Student: What is the target, and where is its site?

Tutor: It is a SnoaL-like domain-containing protein from Methanofollis. The site lies mostly on strands that mix charged and hydrophobic side chains, and the binder is a nanobody.

Student: The target sequence is: MFLSDKTREAVVRTMYAYAAAYNRKDADGVMELMAPEIIAIGCGQDEWAEGPEQVRAGMERDFAQCDTVSVEYGDLRIAADGIIAWVAAPFEITAIAGGKMQALRGRMTAVLMNTWDGWRFVQMHFSLPAAGQEEGQSFPAQG

The starting nanobody, numbered sequentially rather than by an antibody scheme, is: DVQLVESGGGLVQPGGSLRLSCAASESIKNILSDAWYRQGPGEQRELVAVILTSGRPMYADSVKGRFTISRDNAKNMVYLLMSNLRPEDTAVYYCNRGYNVPWGQGTQVTVSS

Predicted complex (target, then binder):
């Protein structure tokens, strides 16, 4: 499969548009980037959202639980075939709530579809390394 | 293996200043934010300062206005300038850099009269 510069740039713009909208707490801006068939899976125990309504509800909960939030990606690994693209990257969410700062560092994957008015997310998945599992271990240490 | 080395801690009087440094033994891949944490006696490790990839700093309320995080990419260094230090700032300070990089040994900061 061959990834053109034009396709790469468009997918990158869509990835950063999501982060920028999320960082502004702009639910409408985020929802403009979601396909109707979106499945978004977050790091939290109850974070499995199917469809735009559940995605919006999850974001509004996130925004209500922080004063400030910032999502950033590390190096994006991008491939595409036809109207489908897939992305993997390290990610970090930094949030301030009640004067305390938290950072979640993990990895994400996304699947996007090119529509007549731009690329849209059809799947997103964010995860954290397993607790108690050090570099070089395939399984967590018994504890 | 990447090792993080914190330095610059010490014993200071209240109101004093210290500059902490964080070095890495080799280049760090998949760099995101750079951060400083601290852990006081009997406490859990607390995130106090972050410098985002954009260069924008973020601070916990407990240190905002007194601490400054900065990064020197040419030297692969992260710094924490601590001013107007208080006894409650007494802790072991740790940097955290990149994705999944092990913690260093930290550097002790003690603020006492």
């Amino acid at each position: 499969m061959f990834l053109s510069d034009k396709t790469r740039e468009a997918v990158v713009r869509t990835m950063y548009a999501y982060a920028a909208a999320y960082n502004r707490k702009d639910a409408d801006g985020v929802m403009e980037l979601m396909a109707p068939e979106i499945i978004a899976i977050g790091c939290g125990q109850d974070e499995w959202a199917e469809g735009p309504e559940q995605v919006r509800a999850g974001m509004e909960r996130d925004f209500a639980q922080c004063d400030t939030v910032s999502v950033e990606y590390g190096d994006l690994r991008i491939a595409a075939d036809g109207i489908i693209a897939w992305v993997a990257a390290p990610f970090e969410i930094t949030a301030i709530a009640g004067g305390k700062m938290q950072a979640l560092r993990g990895r994400m994957t996304a699947v996007l579809m090119n529509t007549w008015d731009g690329w849209r997310f059809v799947q997103m998945h964010f995860s954290l390394p397993a607790a108690g599992q050090e570099e070089g271990q395939s399984f967590p240490a018994q504890g | 293996d990447v090792q993080l080395v914190e330095s610059g801690g010490g014993l200071v009087q209240p109101g004093g200043s210290l500059r902490l440094s964080c070095a890495a033994s080799e280049s760090i891949k998949n760099i995101l934010s750079d951060a400083w944490y601290r852990q006081g006696p009997g406490e859990q490790r607390e995130l106090v300062a972050v410098i985002l990839t954009s260069g924008r700093p973020m601070y916990a309320d407990s240190v905002k206005g007194r601490f400054t995080i900065s990064r020197d990419n040419a030297k692969n260094m992260v710094y924490l300038l601590m001013s107007n230090l208080r006894p409650e700032d007494t802790a072991v300070y740790y940097c955290n850099r990149g994705y999944n990089v092990p913690w260093g040994q930290g550097t002790q900061v003690t603020v006492s009269s």

Tutor: Every structure and outcome here is computed, not measured.

Student: In the binder's CDR2, Val50 touches target Met101 and Leu52 touches target Glu72. What do Val50 to Leu and Leu52 to Lys do?

Tutor: The model finds this more likely to bind, so it becomes the working design. Leu50 adds target Thr94, while Lys52 forms salt bridges with Glu72 and Glu92 and hydrogen-bonds to Thr94. Positive charge probably suits those acids, though the mutations share the credit.

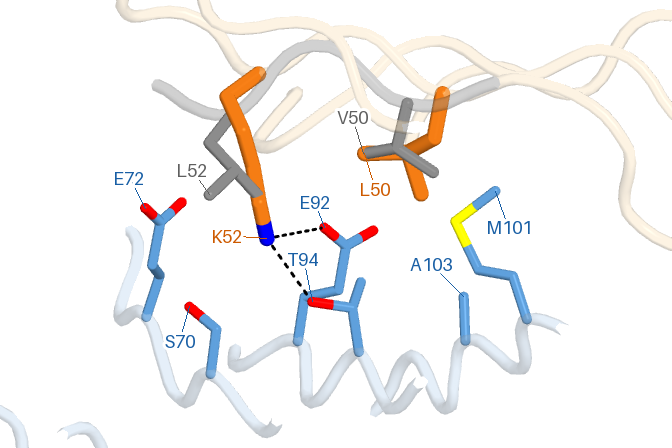
Leu52 to Lys and Val50 to Leu near target Glu72, Glu92, Thr94 and Met101, with old side chains gray, new ones orange and target residues blue. Only one of the repeated predictions is pictured each time, with dashes for its possible hydrogen bonds; the description keeps to bonds found in a majority of the models.

Student: What about Lys52 to Gly, Arg56 to Asn and Asn96 to Gly? Lys52 holds those bridges, CDR2's Arg56 has no lasting contact, and CDR3's Asn96 hydrogen-bonds to target Arg105.

Tutor: Binding is less likely, by the model. Both glycines only graze the target, and Asn56 stays clear. Losing the bridges and hydrogen bonds plausibly explains it.

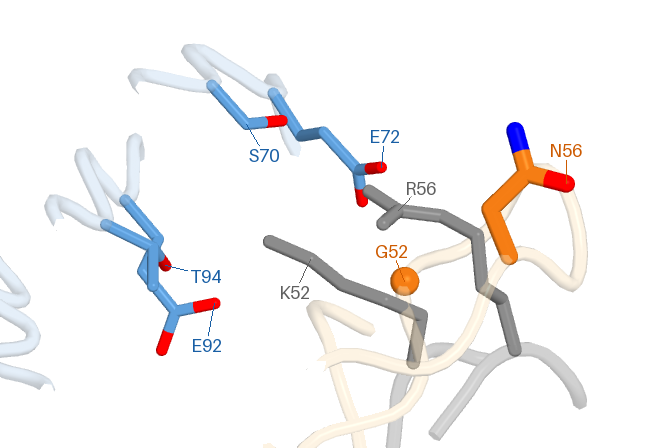
Lys52 to Gly and Arg56 to Asn near target Glu72, Glu92 and Thr94.

Student: In CDR1, Leu32 rests on target Tyr73, Gly74, Phe91 and Glu92, and Ala35 grazes Arg105. And Leu32 to Ser with Ala35 to Val?

Tutor: That design is far less likely to bind, and the model cannot place it reliably. Serine may strip away hydrophobic packing, or valine may crowd its neighbours.

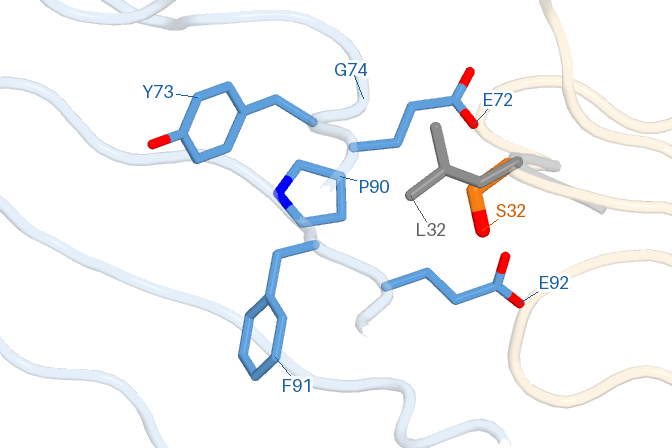
Leu32 to Ser near target Tyr73, Gly74, Phe91 and Glu92.

Student: Suppose Leu32 to Tyr comes with Asn30 to Met, replacing a CDR1 residue that touches target Pro90?

Tutor: The predicted chance of binding falls. Met30 loses Pro90. Tyr32 leaves target Tyr73 and Gly74, reaches Pro90 and Arg105, and hydrogen-bonds to Gly106's backbone, while binder Lys52 loses its Glu92 bridge. The hydroxyl may pull the ring aside.

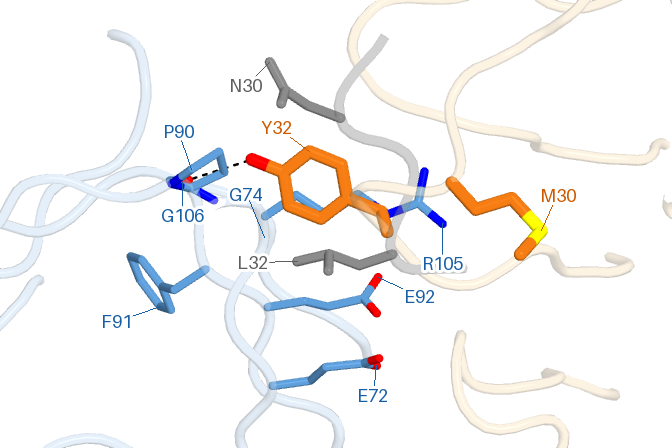
Leu32 to Tyr and Asn30 to Met near target Pro90, Arg105 and Gly106.

Student: CDR1's Ser33 hydrogen-bonds to target Glu92 and Arg105. How does Ser33 to Asn fare?

Tutor: It is less likely to bind, by the model. Asn33 bonds to Glu72 and Glu92 and keeps the backbone bond to Arg105, but binder Leu32 loses Tyr73, Gly74 and Glu92. The larger side chain seems to displace its neighbour.

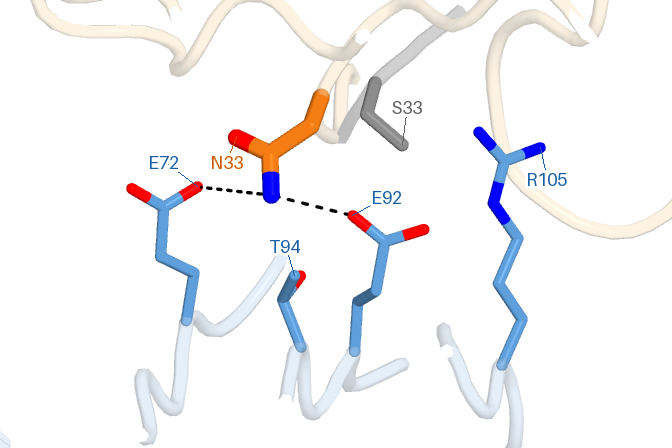
Ser33 to Asn near target Glu72, Glu92 and Arg105.

Student: In CDR3, Gly98's backbone hydrogen-bonds to target Arg105. What about Gly98 to Asn?

Tutor: Predicted binding is about as likely as before, so the working design stays. Asn98 only brushes Arg105, suggesting that bond is dispensable.

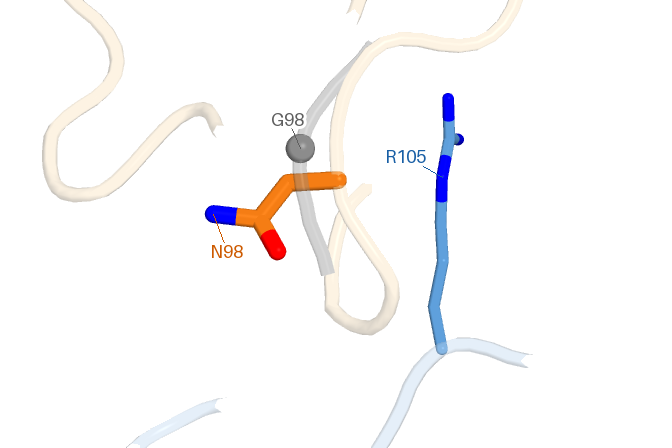
Gly98 to Asn near target Arg105.

Student: Its neighbour Tyr99 lies against target Pro90, Gly106, Arg107 and Pro129. And Tyr99 to Asp?

Tutor: By the model it is more likely to bind, and it becomes the working design. Asp99 trades those contacts for Arg105, and binder Gly98 loses its backbone bond. Complementary charge apparently outweighs broad aromatic contact.

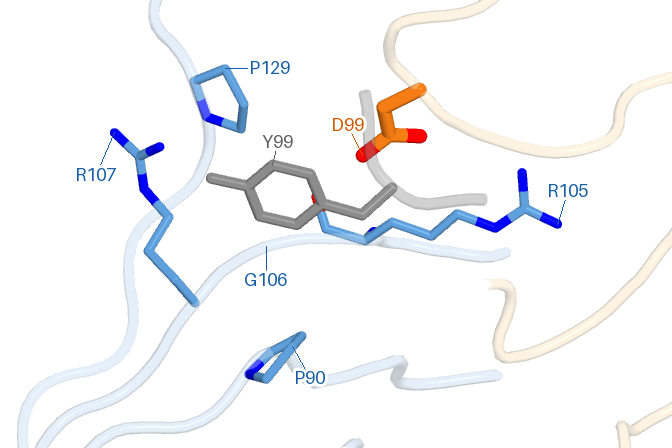
Tyr99 to Asp near target Pro90, Arg105, Arg107 and Pro129.

Student: Ser33 and Asn96 both hydrogen-bond to target Arg105. What if Ser33 to Asn joins Asn96 to Met?

Tutor: The model makes binding far less likely. Asn33 bonds as before, Met96 touches Arg105 without a hydrogen bond, and binder Lys52 loses its bonds to Glu92 and Thr94. The polar network appears disrupted.

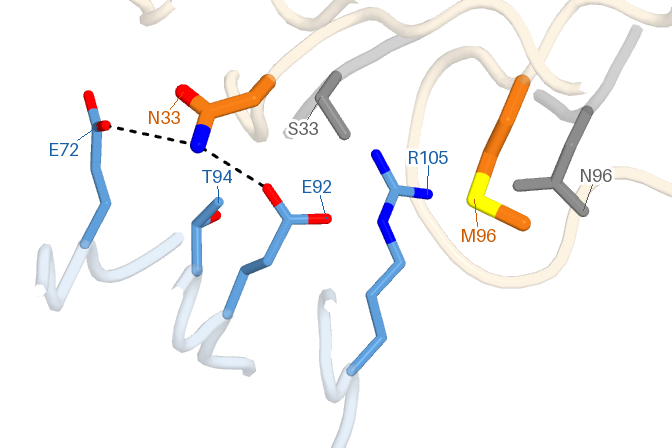
Ser33 to Asn and Asn96 to Met near target Glu92, Thr94 and Arg105.

Student: How about Leu32 to Val, where leucine covers the target patch around Tyr73 and Phe91?

Tutor: Binding becomes less likely in the prediction. Val32 gains Glu72 and Pro90 but loses Gly74. Despite touching more residues, the shorter side chain may fill the patch poorly.

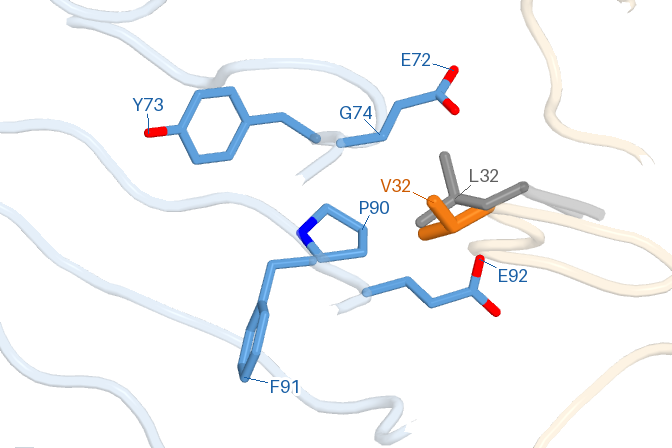
Leu32 to Val near target Glu72, Tyr73, Gly74 and Pro90.

Student: Ser33 bonds to target Glu92 and Arg105, and Gly98 now just skims Arg105. What do Ser33 to His and Gly98 to Asp do?

Tutor: They leave it far less likely to bind, with no dependable pose from the model. Histidine may be too bulky, though aspartate could contribute.

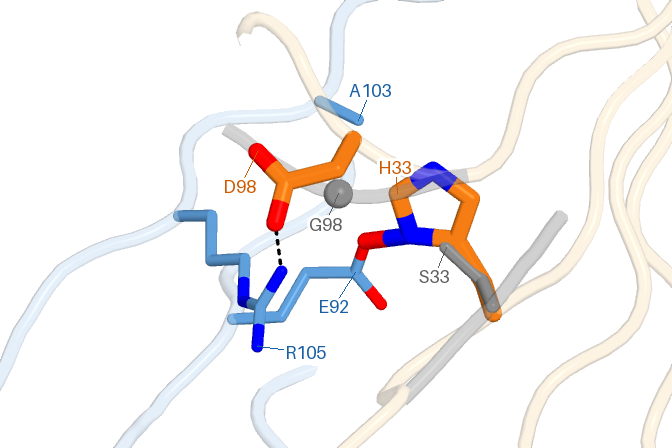
Ser33 to His and Gly98 to Asp near target Glu92 and Arg105.

Student: Asp99 sits against target Arg105. And Asp99 to Pro?

Tutor: The model rates it less likely to bind. Pro99 touches Arg105 and Pro129, but presumably misses the attraction that a negative charge provides.

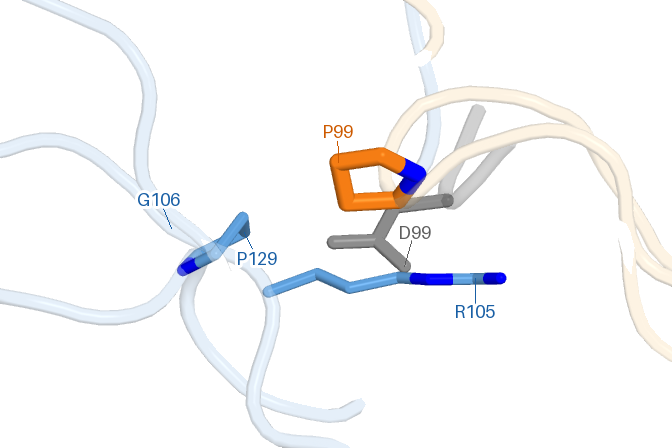
Asp99 to Pro near target Arg105 and Pro129.

Student: What about Leu32 to Tyr, Tyr59 to Trp and Asp99 to Trp? Leu32 covers its patch, CDR2's Tyr59 grazes target Ile96 and Met101, and Asp99 meets Arg105.

Tutor: This design is far less likely to bind, by the model. Tyr32 again shifts toward Gly106, Trp59 still only grazes, and Trp99 leaves Arg105 for Pro90, Gly106 and Arg107. Binder Lys52 loses its Glu92 bridge, so weakened charge pairing may contribute.

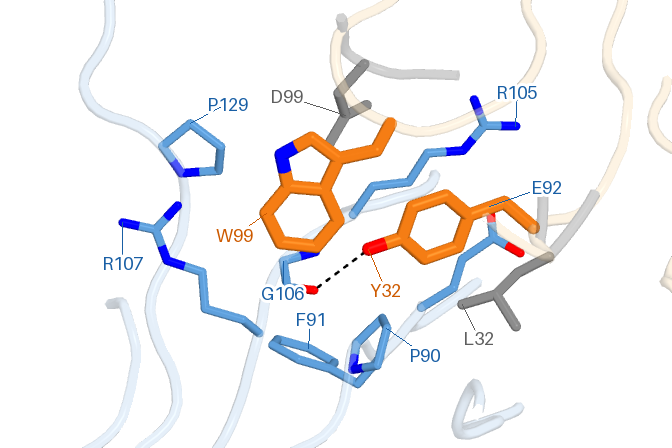
Leu32 to Tyr and Asp99 to Trp near target Pro90, Arg105, Gly106 and Arg107.

Student: CDR2's Met58 contacts target Thr94 and Ile96. How does Met58 to Ile do?

Tutor: Its modelled chance of binding drops. Ile58 touches Met101 instead, and binder Lys52 loses its Thr94 bond. Branched isoleucine probably lacks methionine's flexible reach.

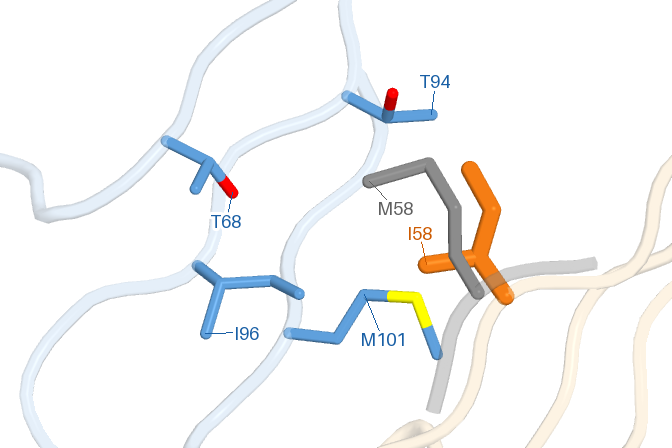
Met58 to Ile near target Thr94, Ile96 and Met101.

Student: What of Leu32 to Phe, Thr53 to Lys and Asn100 to Asp? Leu32 covers its patch, while CDR2's Thr53 and CDR3's Asn100 have no lasting contacts.

Tutor: Together they make binding more likely, by the model, giving a new working design. Phe32 keeps leucine's contacts and adds target Pro90, which binder Ile31 also reaches. Lys53 and Asp100 stay clear, Ser33 loses its side-chain bond to Arg105, and Lys52 its Glu72 bridge. Fuller packing may help, but no mutation is isolated.

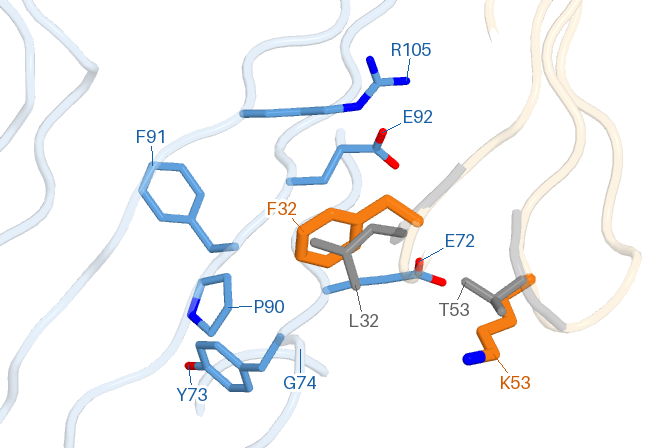
Leu32 to Phe and Thr53 to Lys near target Tyr73, Gly74, Pro90 and Phe91.

Student: And Phe32 to Leu, Leu50 to Val and Arg56 to Thr? Phe32 covers that patch, Leu50 touches target Met101, and Arg56 brushes Thr68 and Ser70.

Tutor: The prediction is that it is less likely to bind. Leu32 and Val50 keep the same partners, Thr56 has none, and binder Ile31 loses Pro90, although Lys53 gains a bridge to target Asp75. Smaller side chains may pack less snugly, but the contacts explain little.

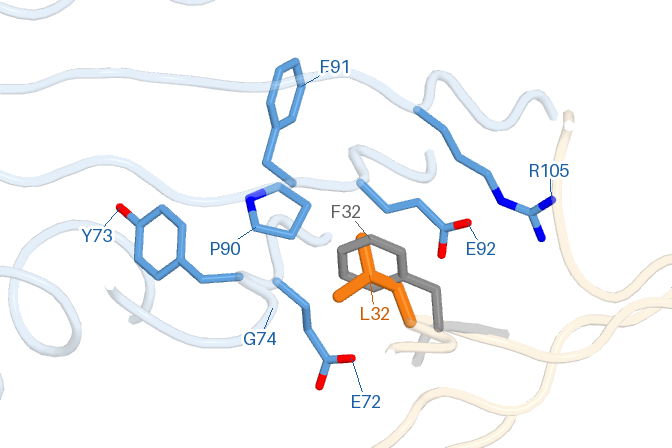
Phe32 to Leu near target Tyr73, Pro90 and Phe91.

Student: Ser33 now bonds to target Glu92 and, through its backbone, Arg105. What does Ser33 to Asn do beside Phe32?

Tutor: Binding is far less likely, according to the model. Asn33 bonds to both, but the backbone bond goes and binder Ile31 loses Pro90. Crowding is plausible, though these changes hardly explain so large a drop.

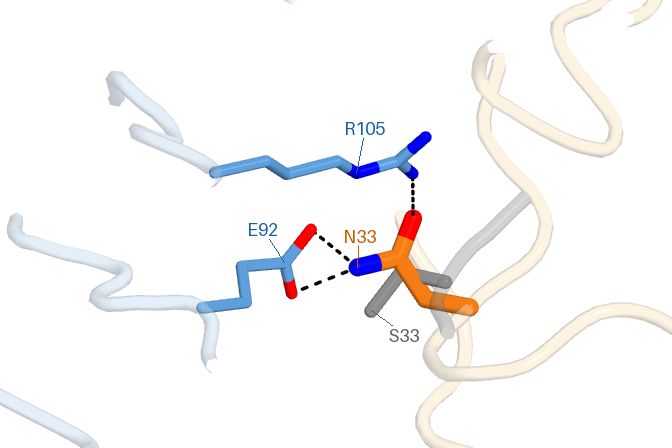
Ser33 to Asn near target Glu92 and Arg105.

Student: What about Ser33 to Ala, Arg56 to Ala and Tyr59 to Thr? Serine holds those bonds, and the other two only skim the target.

Tutor: The model finds no reliable pose and rates it far less likely to bind. Losing serine's hydroxyl may matter, but so may the other mutations.

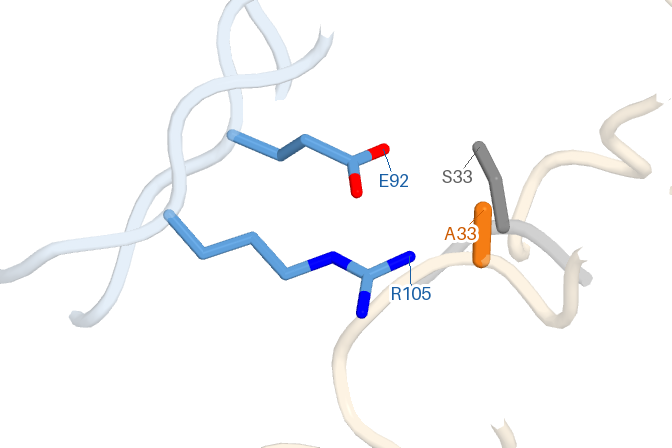
Ser33 to Ala near target Glu92 and Arg105.

Student: Which design is best overall?

Tutor: The working design with Phe32, Leu50, Lys52, Lys53, Asp99 and Asp100. By the model it is far more likely to bind than the start, with moderate confidence in its interface.

Its sequence is: DVQLVESGGGLVQPGGSLRLSCAASESIKNIFSDAWYRQGPGEQRELVALIKKSGRPMYADSVKGRFTISRDNAKNMVYLLMSNLRPEDTAVYYCNRGDDVPWGQGTQVTVSS

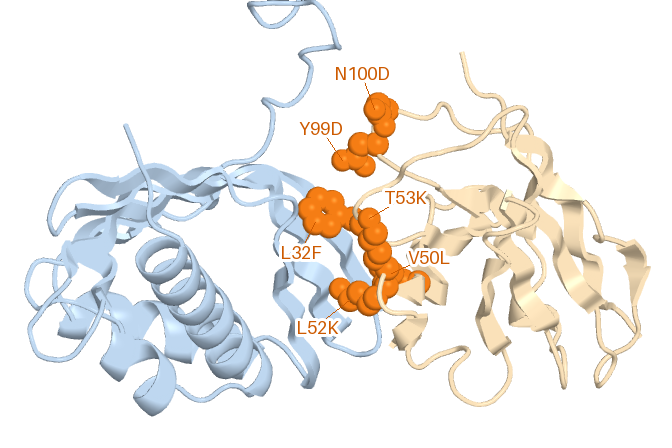
The final complex, with the target pale blue, the binder pale orange and side chains that differ from the start as orange spheres.

Student: So what does this target want?

Tutor: The predictions favor a large hydrophobic side chain at binder position 32, over target Tyr73, Pro90 and Phe91, with small, polar Ser33 bonding to Glu92. They favor Lys52 near target Glu72 and Glu92, and Asn96 and Asp99 at Arg105, where aspartate ends up in a salt bridge. Leu50 and flexible Met58 cover the target's Thr94, Ile96 and Met101 patch, while framework Glu46, Leu47 and Asp61 hold its Gly99 to Gln102 stretch.

They disfavor Val32, Asn33, Ile58 and Pro99, each tried alone. Serine or tyrosine at 32, other replacements for Ser33, and removing Lys52 or Asn96 also look unfavorable, though only in combinations.